User: The target is a HIT domain-containing protein from Mycolicibacterium madagascariense: MVVKTDLVAAFFPKEPATLGHTLVVPLKHIPDIWSVDDEYAAALMAVTREVAGAVRSAFEPEGLNIIQSNGEAATQTVDHLHVHVVPRWSGDDIGPIWPSGSSIDDASLDSALARLRATMAGAR
The starting binder is a nanobody: QVQLVESGGGLVQAGGSLRLSCAASGSISNFTILGWYRQAPGKQRELVAAILLDVSTDYADSVKGRFTLSRDNAKNTVYLQMNSLKPEDTAVYYCNVELDGEYWGQGTQVTVSS

Modelled complex:
């Protein structure tokens, strides 16, 4: 156990991706980003930031990813929201996380933007 | 709501063994933390052993290699096998689960005589 608060715990995974890889999780069952309330979302981000700072100081990585995956297509395998704090080095076993380019044209992007704005307005 | 009932505590000589059991009254499959804490007289409650998101098991340094946490999901039961017991292991042992809140058993006394 790296840290435990009233709402959140942080600990090492069994099979870390890099040295210092840490999980930050809510202490109640919240399966994904769509199920989290404001209180737990705020607590998760606060502890994630604190852990990221400690990982940076302790391991001196060249970079750091914060990854939270929702759904099988995003490689979620545990049905409990967990935030990965993943220290990074050139040549680590994770490799690139972005595609080399985009196949999405400008018309599709304009349509997507309009649709998302409409959905955001309805949700607010 | 979940009720936790510990059993298996007692008096044992140093070097002996005990197996603690914790039976839950309902499903605990969605736990964040499942395991055992202990509290000696005049001391703070401390983590002994816990399963974390079913992906990691954490042991207190003082019990590593001597204590083993296991579970039977079909029975909603978690076990603590305690081997090579020392007088310093004397405490009340509490079963704990983090689910939709924090749940604790009533505790079971373990006394290790020298």
């Amino acid at each position: 156990m790296v840290v435990k608060t009233d709402l959140v715990a942080a600990f090492f995974p069994k099979e870390p991706a890099t040295l210092g890889h840490t999980l930050v999780v809510p202490l109640k069952h919240i399966p994904d980003i769509w199920s989290v309330d404001d209180e737990y979302a705020a607590a998760l981000m606060a502890v994630t930031r604190e852990v990221a700072g400690a990982v940076r100081s302790a391991f001196e990585p060249e970079g750091l990813n914060i990854i939270q995956s929702n759904g099988e297509a995003a490689t979620q395998t545990v049905d409990h929201l967990h935030v990965h704090v993943v220290p990074r080095w050139s040549g680590d076993d994770i490799g690139p996380i972005w595609p080399s380019g985009s196949s999405i044209d400008d018309a599709s992007l304009d349509s997507a933007l309009a649709r998302l704005r409409a959905t955001m307005a309805g949700a607010r | 709501q979940v009720q936790l009932v510990e059993s298996g505590g007692g008096l044992v000589q140093a070097g002996g063994s005990l197996r603690l059991s914790c039976a839950a009254s309902g499903s605990i499959s969605n736990f964040t933390i499942l395991g055992w804490y202990r509290q000696a007289p005049g001391k703070q409650r401390e983590l002994v052993a816990a399963i974390l998101l079913d992906v990691s098991t954490d042991y207190a340094d003082s019990v590593k290699g001597r204590f083993t946490l296991s579970r039977d999901n079909a029975k909603n039961t978690v076990y603590l096998q305690m081997n090579s017991l020392k007088p310093e292991d004397t405490a009340v042992y509490y079963c704990n689960v983090e689910l939709d809140g924090e749940y604790w058993g009533q505790g079971t006394q373990v006394t290790v005589s020298s």
Where does it sit?

Model: The site includes target strand residues K4, F11, L23 and V25, loop residues M1, K14, L27, K28, H29, V78 and H80, and helix residue Y40. The binder's CDR1 lies against target L27, CDR2 covers target F11, and E98 and E102 in CDR3 form salt bridges with target K4. Numbering is sequential along each chain, not by an antibody scheme. All structures and binding changes here are computed predictions, not measurements.

User: What does the first trial, T32V+L52T+V55I+S56G in the binder, do?

Model: It is predicted to stabilize the complex, so it becomes the parent, the design on which further substitutions are made. In CDR2, V55 only grazed the target, whereas the longer I55 rests against hydrophobic target residues F11, L23 and V78. Its backbone hydrogen-bonds to that of target K14, and binder D54 also gains a backbone hydrogen bond with that lysine. Binder T52 still meets target F11.

There are losses too. Binder V32 lies against target L27 and K28 without threonine's hydrogen bonds, G56 gives up the bond to target F12, N30 leaves target H29, and L53 leaves target F11. Better hydrophobic filling may outweigh these, though no substitution is isolated.

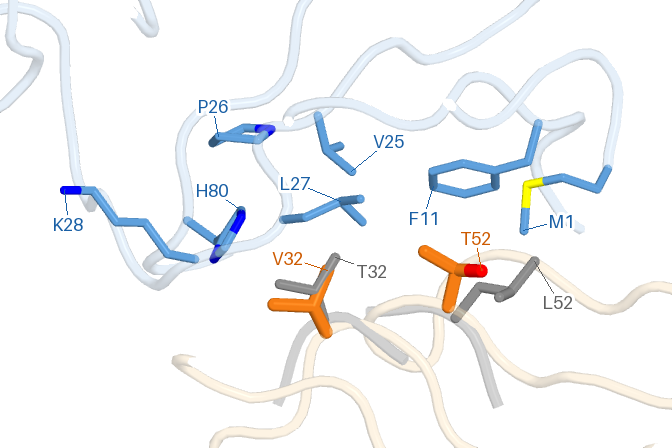
T32V and L52T near target F11, L27 and K28, with old side chains gray, new ones orange and target residues blue. These views use one predicted model apiece and draw its polar contacts as dashes; the text follows the consensus of the predictions, so the two can differ.

User: What about V32I+T52L+I55V+E98I?

Model: Predicted binding is weaker, and the parent stays. Binder I32 adds contact with target H80, and L52 with target M1. However, V55 withdraws from the hydrophobic patch, D54 loses its bond to target K14, and I98 cannot form a salt bridge with target K4. The added packing apparently does not compensate.

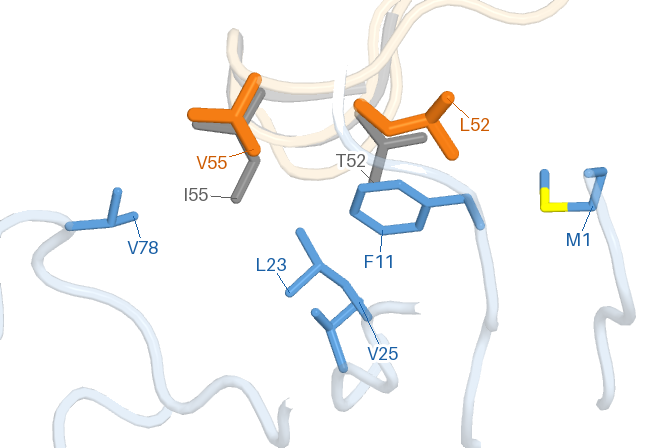
I55V and T52L beside target M1, F11, L23 and V78.

User: How does I33T+L53R+L99G+D100Y fare?

Model: It is predicted to destabilize the complex greatly. In the parent, binder I33 touches target K4, and L53 lies against target V25 and H80. Arginine may suit that partly nonpolar spot poorly, but the variant has no reliable placement from which to read new contacts.

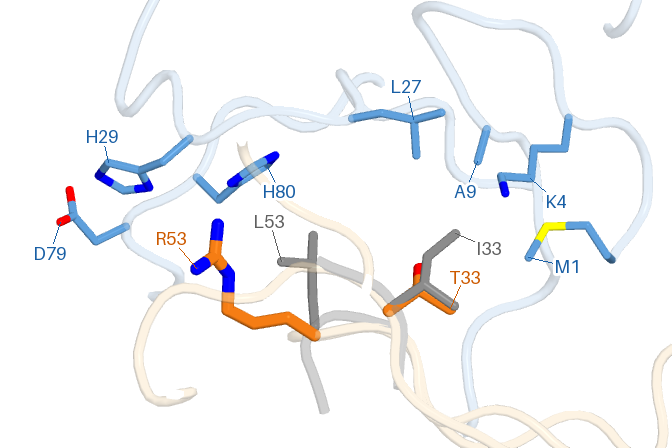
L53R and I33T overlaid on the parent's pose, near target K4, L27 and H80.

User: And T52L+D54G+D58E+E98I?

Model: Predicted binding is far weaker. The substitutions alter binder residues that engage target F11, K14, M1 and K4, respectively. Glycine could loosen CDR2, and isoleucine offers the target lysine no polar partner, but these are inferences because the new arrangement is uncertain.

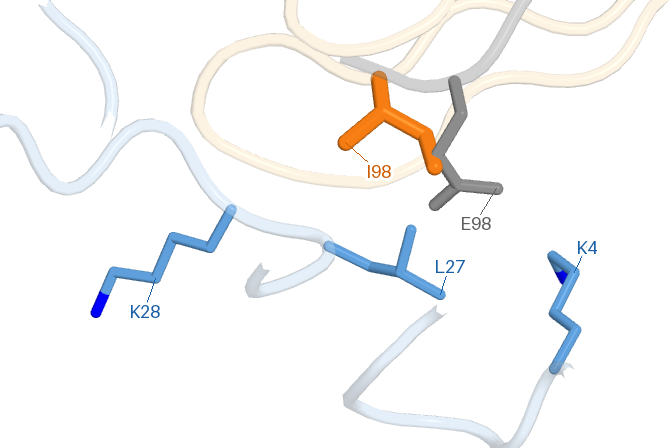
E98I with target K4, L27 and K28.

User: What happens with V32N+L53H+E98M+D100M?

Model: The complex is predicted to be much less stable, with no dependable pose. Polar groups replace binder V32 and L53, which lay against target L27 and V25, while CDR3 loses acidic groups near target K4 and K28. Either change in chemistry could contribute.

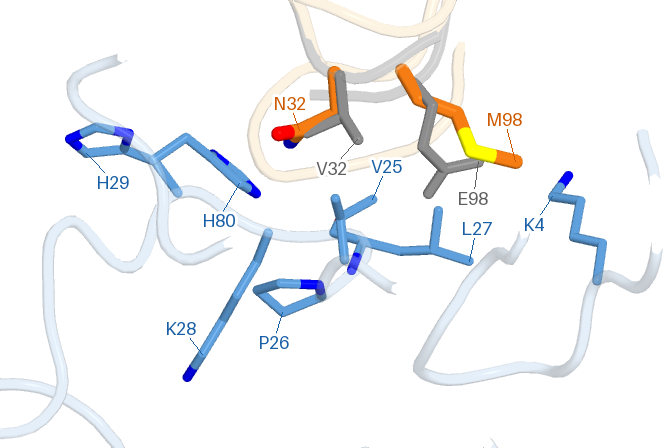
V32N and E98M superimposed on the parent's pose, beside target K4, L27 and K28.

User: What does D54G+D58E+E98I+D100G give?

Model: Much weaker predicted binding. Binder D54, D58 and E98 made polar contacts with target K14, M1 and K4, while D100 only brushed the target. The new contacts cannot be established, but reduced negative charge and more flexible loops may both be costly beside these lysines.

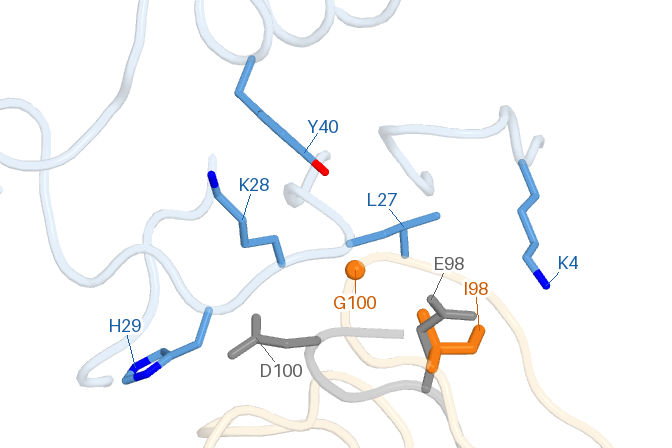
E98I and D100G near target K4, K28, H29 and Y40.

User: How about I33K+T52R?

Model: This pair is predicted to destabilize the complex severely. Binder position 33 adjoins target K4, where a lysine could be repelled, and position 52 adjoins target F11, where arginine may be too bulky. The variant's position is unresolved, so both explanations rest on the parent's geometry.

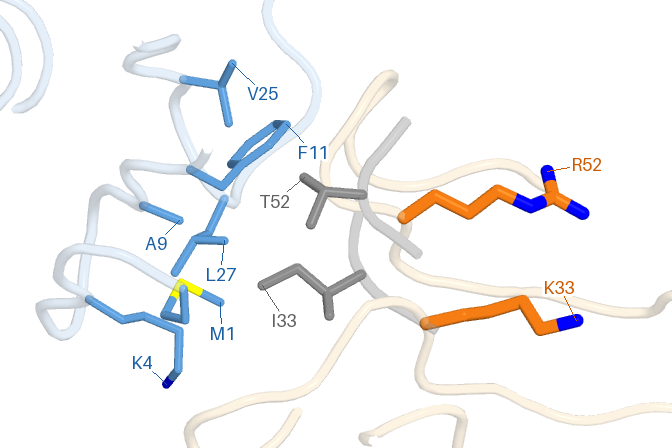
I33K and T52R with target K4, F11 and L27.

User: What comes of V32T+I55V+G56S+E102D?

Model: Predicted binding falls sharply, and no pose is trustworthy. Binder positions 32, 55 and 56 return to their starting residues, trimming the side chain that reached target L23 and V78. E102D keeps its charge but shortens a partner of target K4. Each change is modest, and their effects cannot be separated.

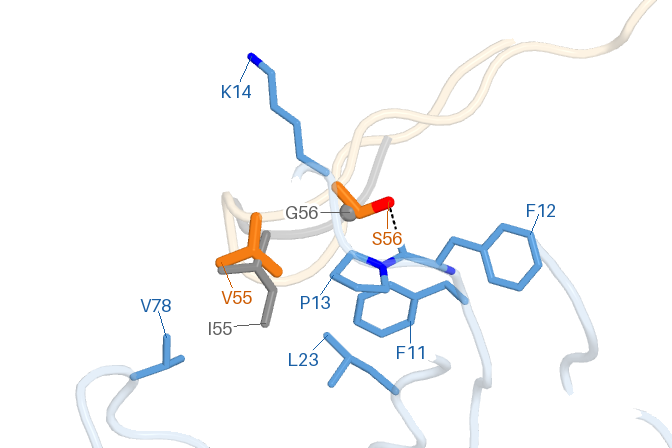
I55V and G56S near target F11, K14, L23 and V78.

User: And T52S+L53R+I55L+E98Q?

Model: A large destabilization is predicted, leaving the binder's placement unclear. Binder L53, against target V25 and H80, again becomes charged, and E98 loses its charge beside target K4. The other substitutions reshape the surface covering target F11, where leucine need not fit as isoleucine does, since they branch differently.

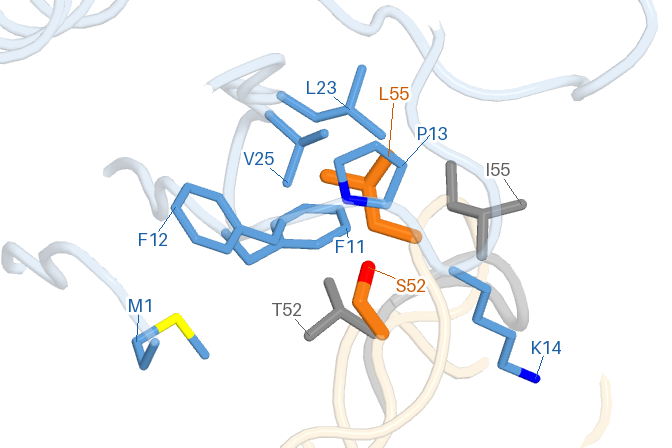
I55L and T52S laid over the parent's pose, beside target F11, K14 and L23.

User: What does L34E+T57M do?

Model: Predicted binding is stronger, and both substitutions carry forward into the new parent. In CDR2, T57 scarcely reached target K14, whereas M57 lies against it, plausibly because flexible methionine suits lysine's hydrocarbon stem. Binder D100 also gains a backbone-to-backbone hydrogen bond with target L27 and contact with target K28. Position 34 in CDR1 has no persistent target contact before or after, so the contacts do not explain any part it plays.

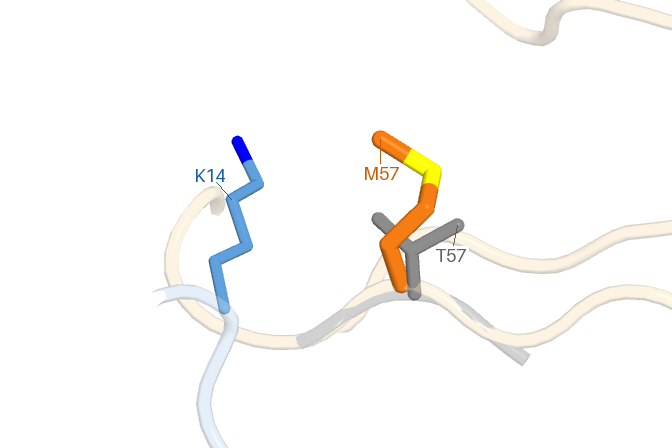
T57M beside target K14.

User: On that parent, what about I33M+D54G+D58S+E98T?

Model: It is predicted to destabilize the complex substantially. Binder M33 keeps target K4 but trades target L27 for M1. Binder G54 and S58 preserve the hydrogen bonds to target K14 and M1. In CDR3, T98 touches target L27 but loses target K4, and D100 loses its backbone bond to target L27. A looser hold around target K4 and L27 is a possible cause.

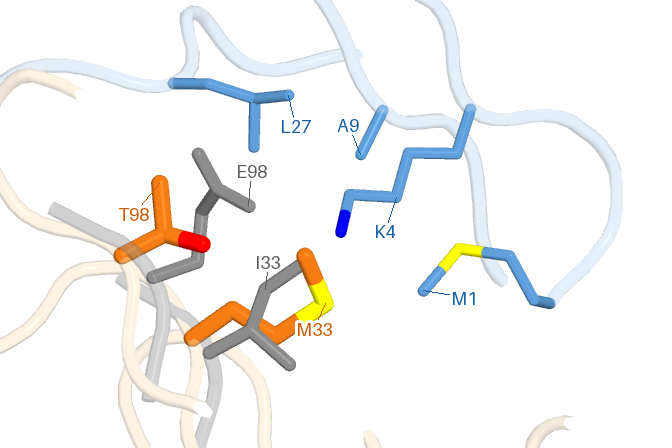
I33M and E98T with target M1, K4 and L27.

User: How does T52D+E98L compare?

Model: Its predicted binding is far weaker, with no credible docking arrangement. Judging from the parent, binder D52 would put a charge against the ring of target F11, while L98 would take a polar partner from target K4. Both look like chemical mismatches.

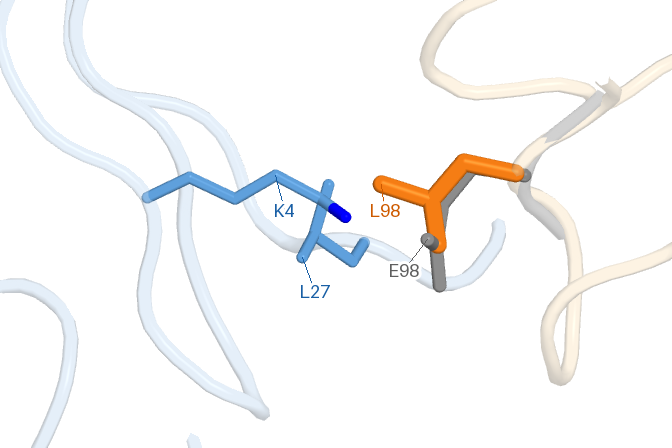
E98L placed on the parent's pose, with target K4 and L27.

User: And V32T+I55V?

Model: The pair is predicted to destabilize the complex. Binder T32 gains a hydrogen bond to the backbone of target L27 and contact with target H80. Binder V55 keeps target F11 and the backbone bond to target K14, but no longer packs against target L23 or V78. Since position 32 gains contacts, the shorter side chain at 55 is the likelier cause, although it is not tested alone.

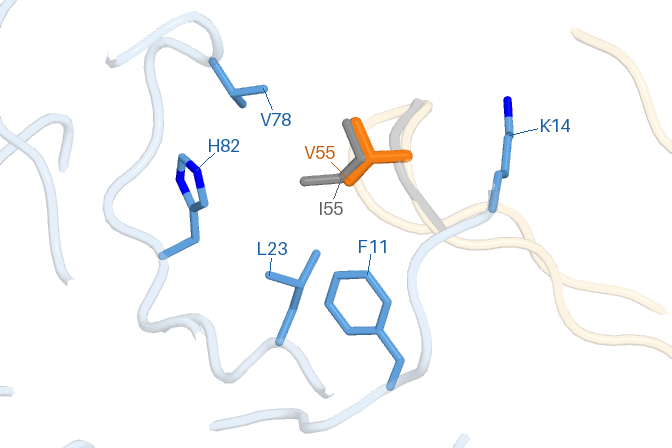
I55V near target F11, K14, L23 and V78.

User: What is the result of N30G+E98T+L99Y+E102D?

Model: It is predicted to stabilize the complex and becomes the parent. Binder L99 only skimmed the target, but Y99 lies against target K28 and H29 and hydrogen-bonds to the latter's backbone. Its broad ring plausibly covers this loop better.

Binder T98 replaces the salt bridge to target K4 with a hydrogen bond, while D102 retains a salt bridge there. Binder D100 gains a hydrogen bond to target Y40, and I33 reaches target M1. Position 30 remains without lasting contact. E98T and E102D both appeared in losing combinations, so a set's outcome need not apply to each member.

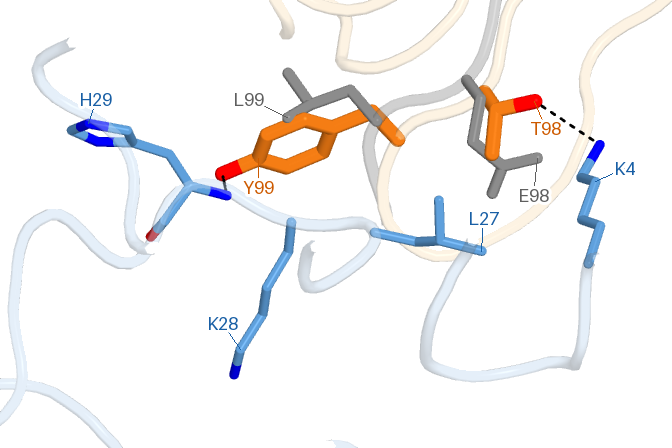
E98T and L99Y with target K4, L27, K28 and H29.

User: From there, what does V32G+I33E+T52L+I55V do?

Model: Predicted binding is much weaker, and the new interface is undefined. Binder V32 and I33 both lay against target L27; glycine removes one side chain and glutamate makes the other charged. With I55 also shortened, lost hydrophobic packing is a reasonable inference.

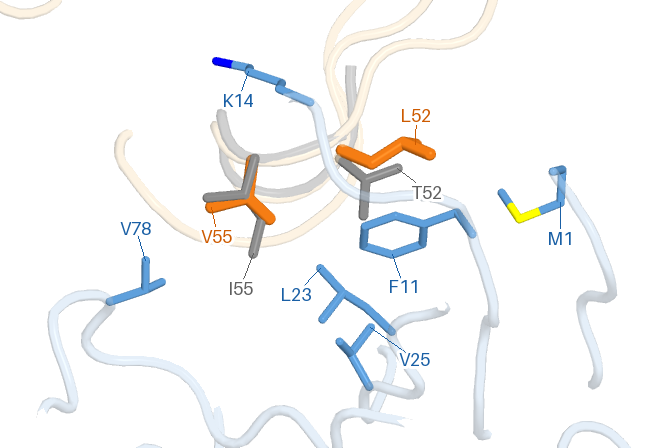
I55V and T52L near target F11, L23, V25 and V78.

User: What about V32R+G56K+N96T+D100G?

Model: The complex is predicted to be far less stable, with no settled pose. Binder R32 and K56 would bring positive charges near target K28 and K14, and G100 removes the aspartate that bonded to target Y40. Any of these might matter, whereas binder N96 had only marginal contact with target K4.

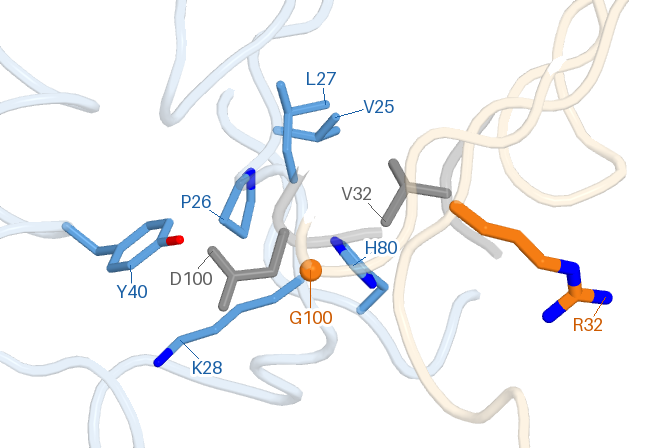
D100G and V32R overlaid on the parent's pose, near target L27, K28 and Y40.

User: And V32F+T52I+G56A+D58R?

Model: This set is predicted to destabilize the complex strongly. Every substitution adds bulk: binder position 32 by target L27 and K28, 52 and 56 near target F11, and 58 where aspartate bonded to the backbone of target M1. Crowding or the charge reversal may be responsible, but the pose is too uncertain to tell.

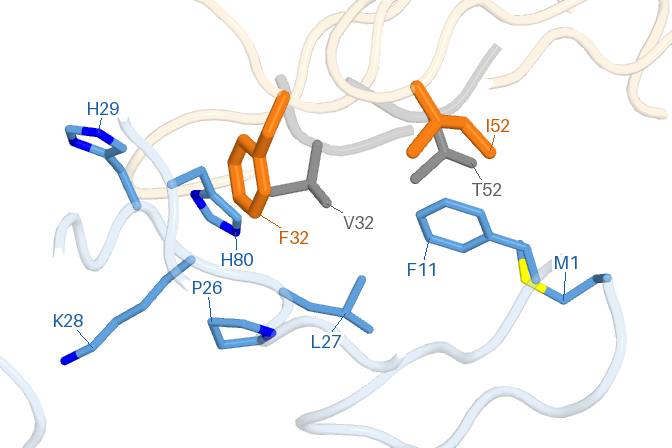
V32F and T52I beside target F11, L27 and K28.

User: What happens with Y99P+D100T?

Model: Predicted binding is far weaker. Binder P99 loses tyrosine's contacts with target K28 and H29 and merely grazes target L27. Binder T100 keeps neither the backbone bond to target L27 nor the bond to target Y40. Even the unchanged T98 and D102 lose their hold on target K4, suggesting that CDR3 engages as a unit whose shape proline may disturb.

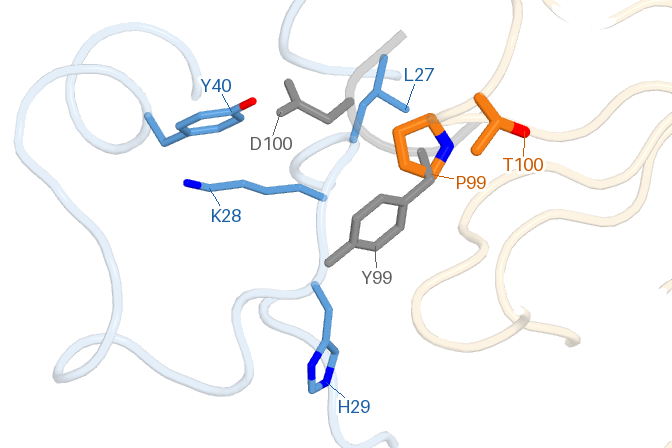
Y99P and D100T with target L27, K28, H29 and Y40.

User: Which design is best overall?

Model: The one carrying N30G+T32V+L34E+L52T+V55I+S56G+T57M+E98T+L99Y+E102D. Its predicted binding is far stronger than the starting nanobody's, and its interface is modelled with confidence.

Its sequence is: QVQLVESGGGLVQAGGSLRLSCAASGSISGFVIEGWYRQAPGKQRELVAAITLDIGMDYADSVKGRFTLSRDNAKNTVYLQMNSLKPEDTAVYYCNVTYDGDYWGQGTQVTVSS

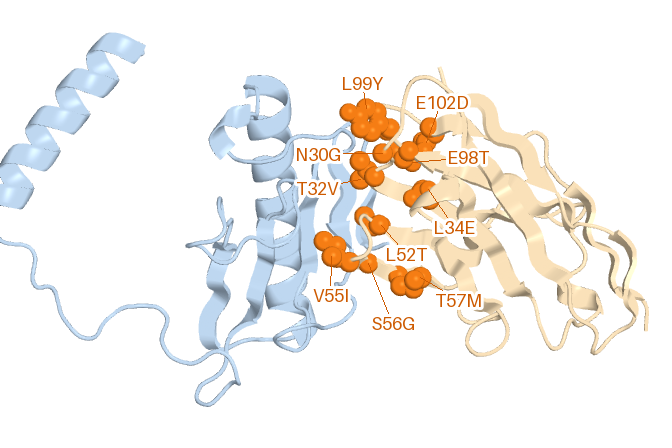
The whole final complex, with the target pale blue, the binder pale orange and side chains that differ from the start as orange spheres.

User: What does this target want from a binder?

Model: The predictions favor hydrophobic packing supported by polar contacts, though all the evidence comes from combined substitutions. In CDR1, that means aliphatic V32 and I33 against target L27. In CDR2, it means compact T52 on target F11, L53 on target V25 and H80, and I55 spanning target F11, L23 and V78. Binder M57 and backbone bonds involving positions 54 and 55 hold target K14, while D58 bonds to target M1.

In CDR3, they favor polar T98 and acidic D102 at target K4, aromatic Y99 along target K28 and H29, and D100 bonding to target L27 and Y40. They disfavor combinations that put charges at binder positions 32, 33, 52 or 53, shorten I55 to valine, make position 98 purely hydrophobic, or replace Y99 and D100 with proline and threonine.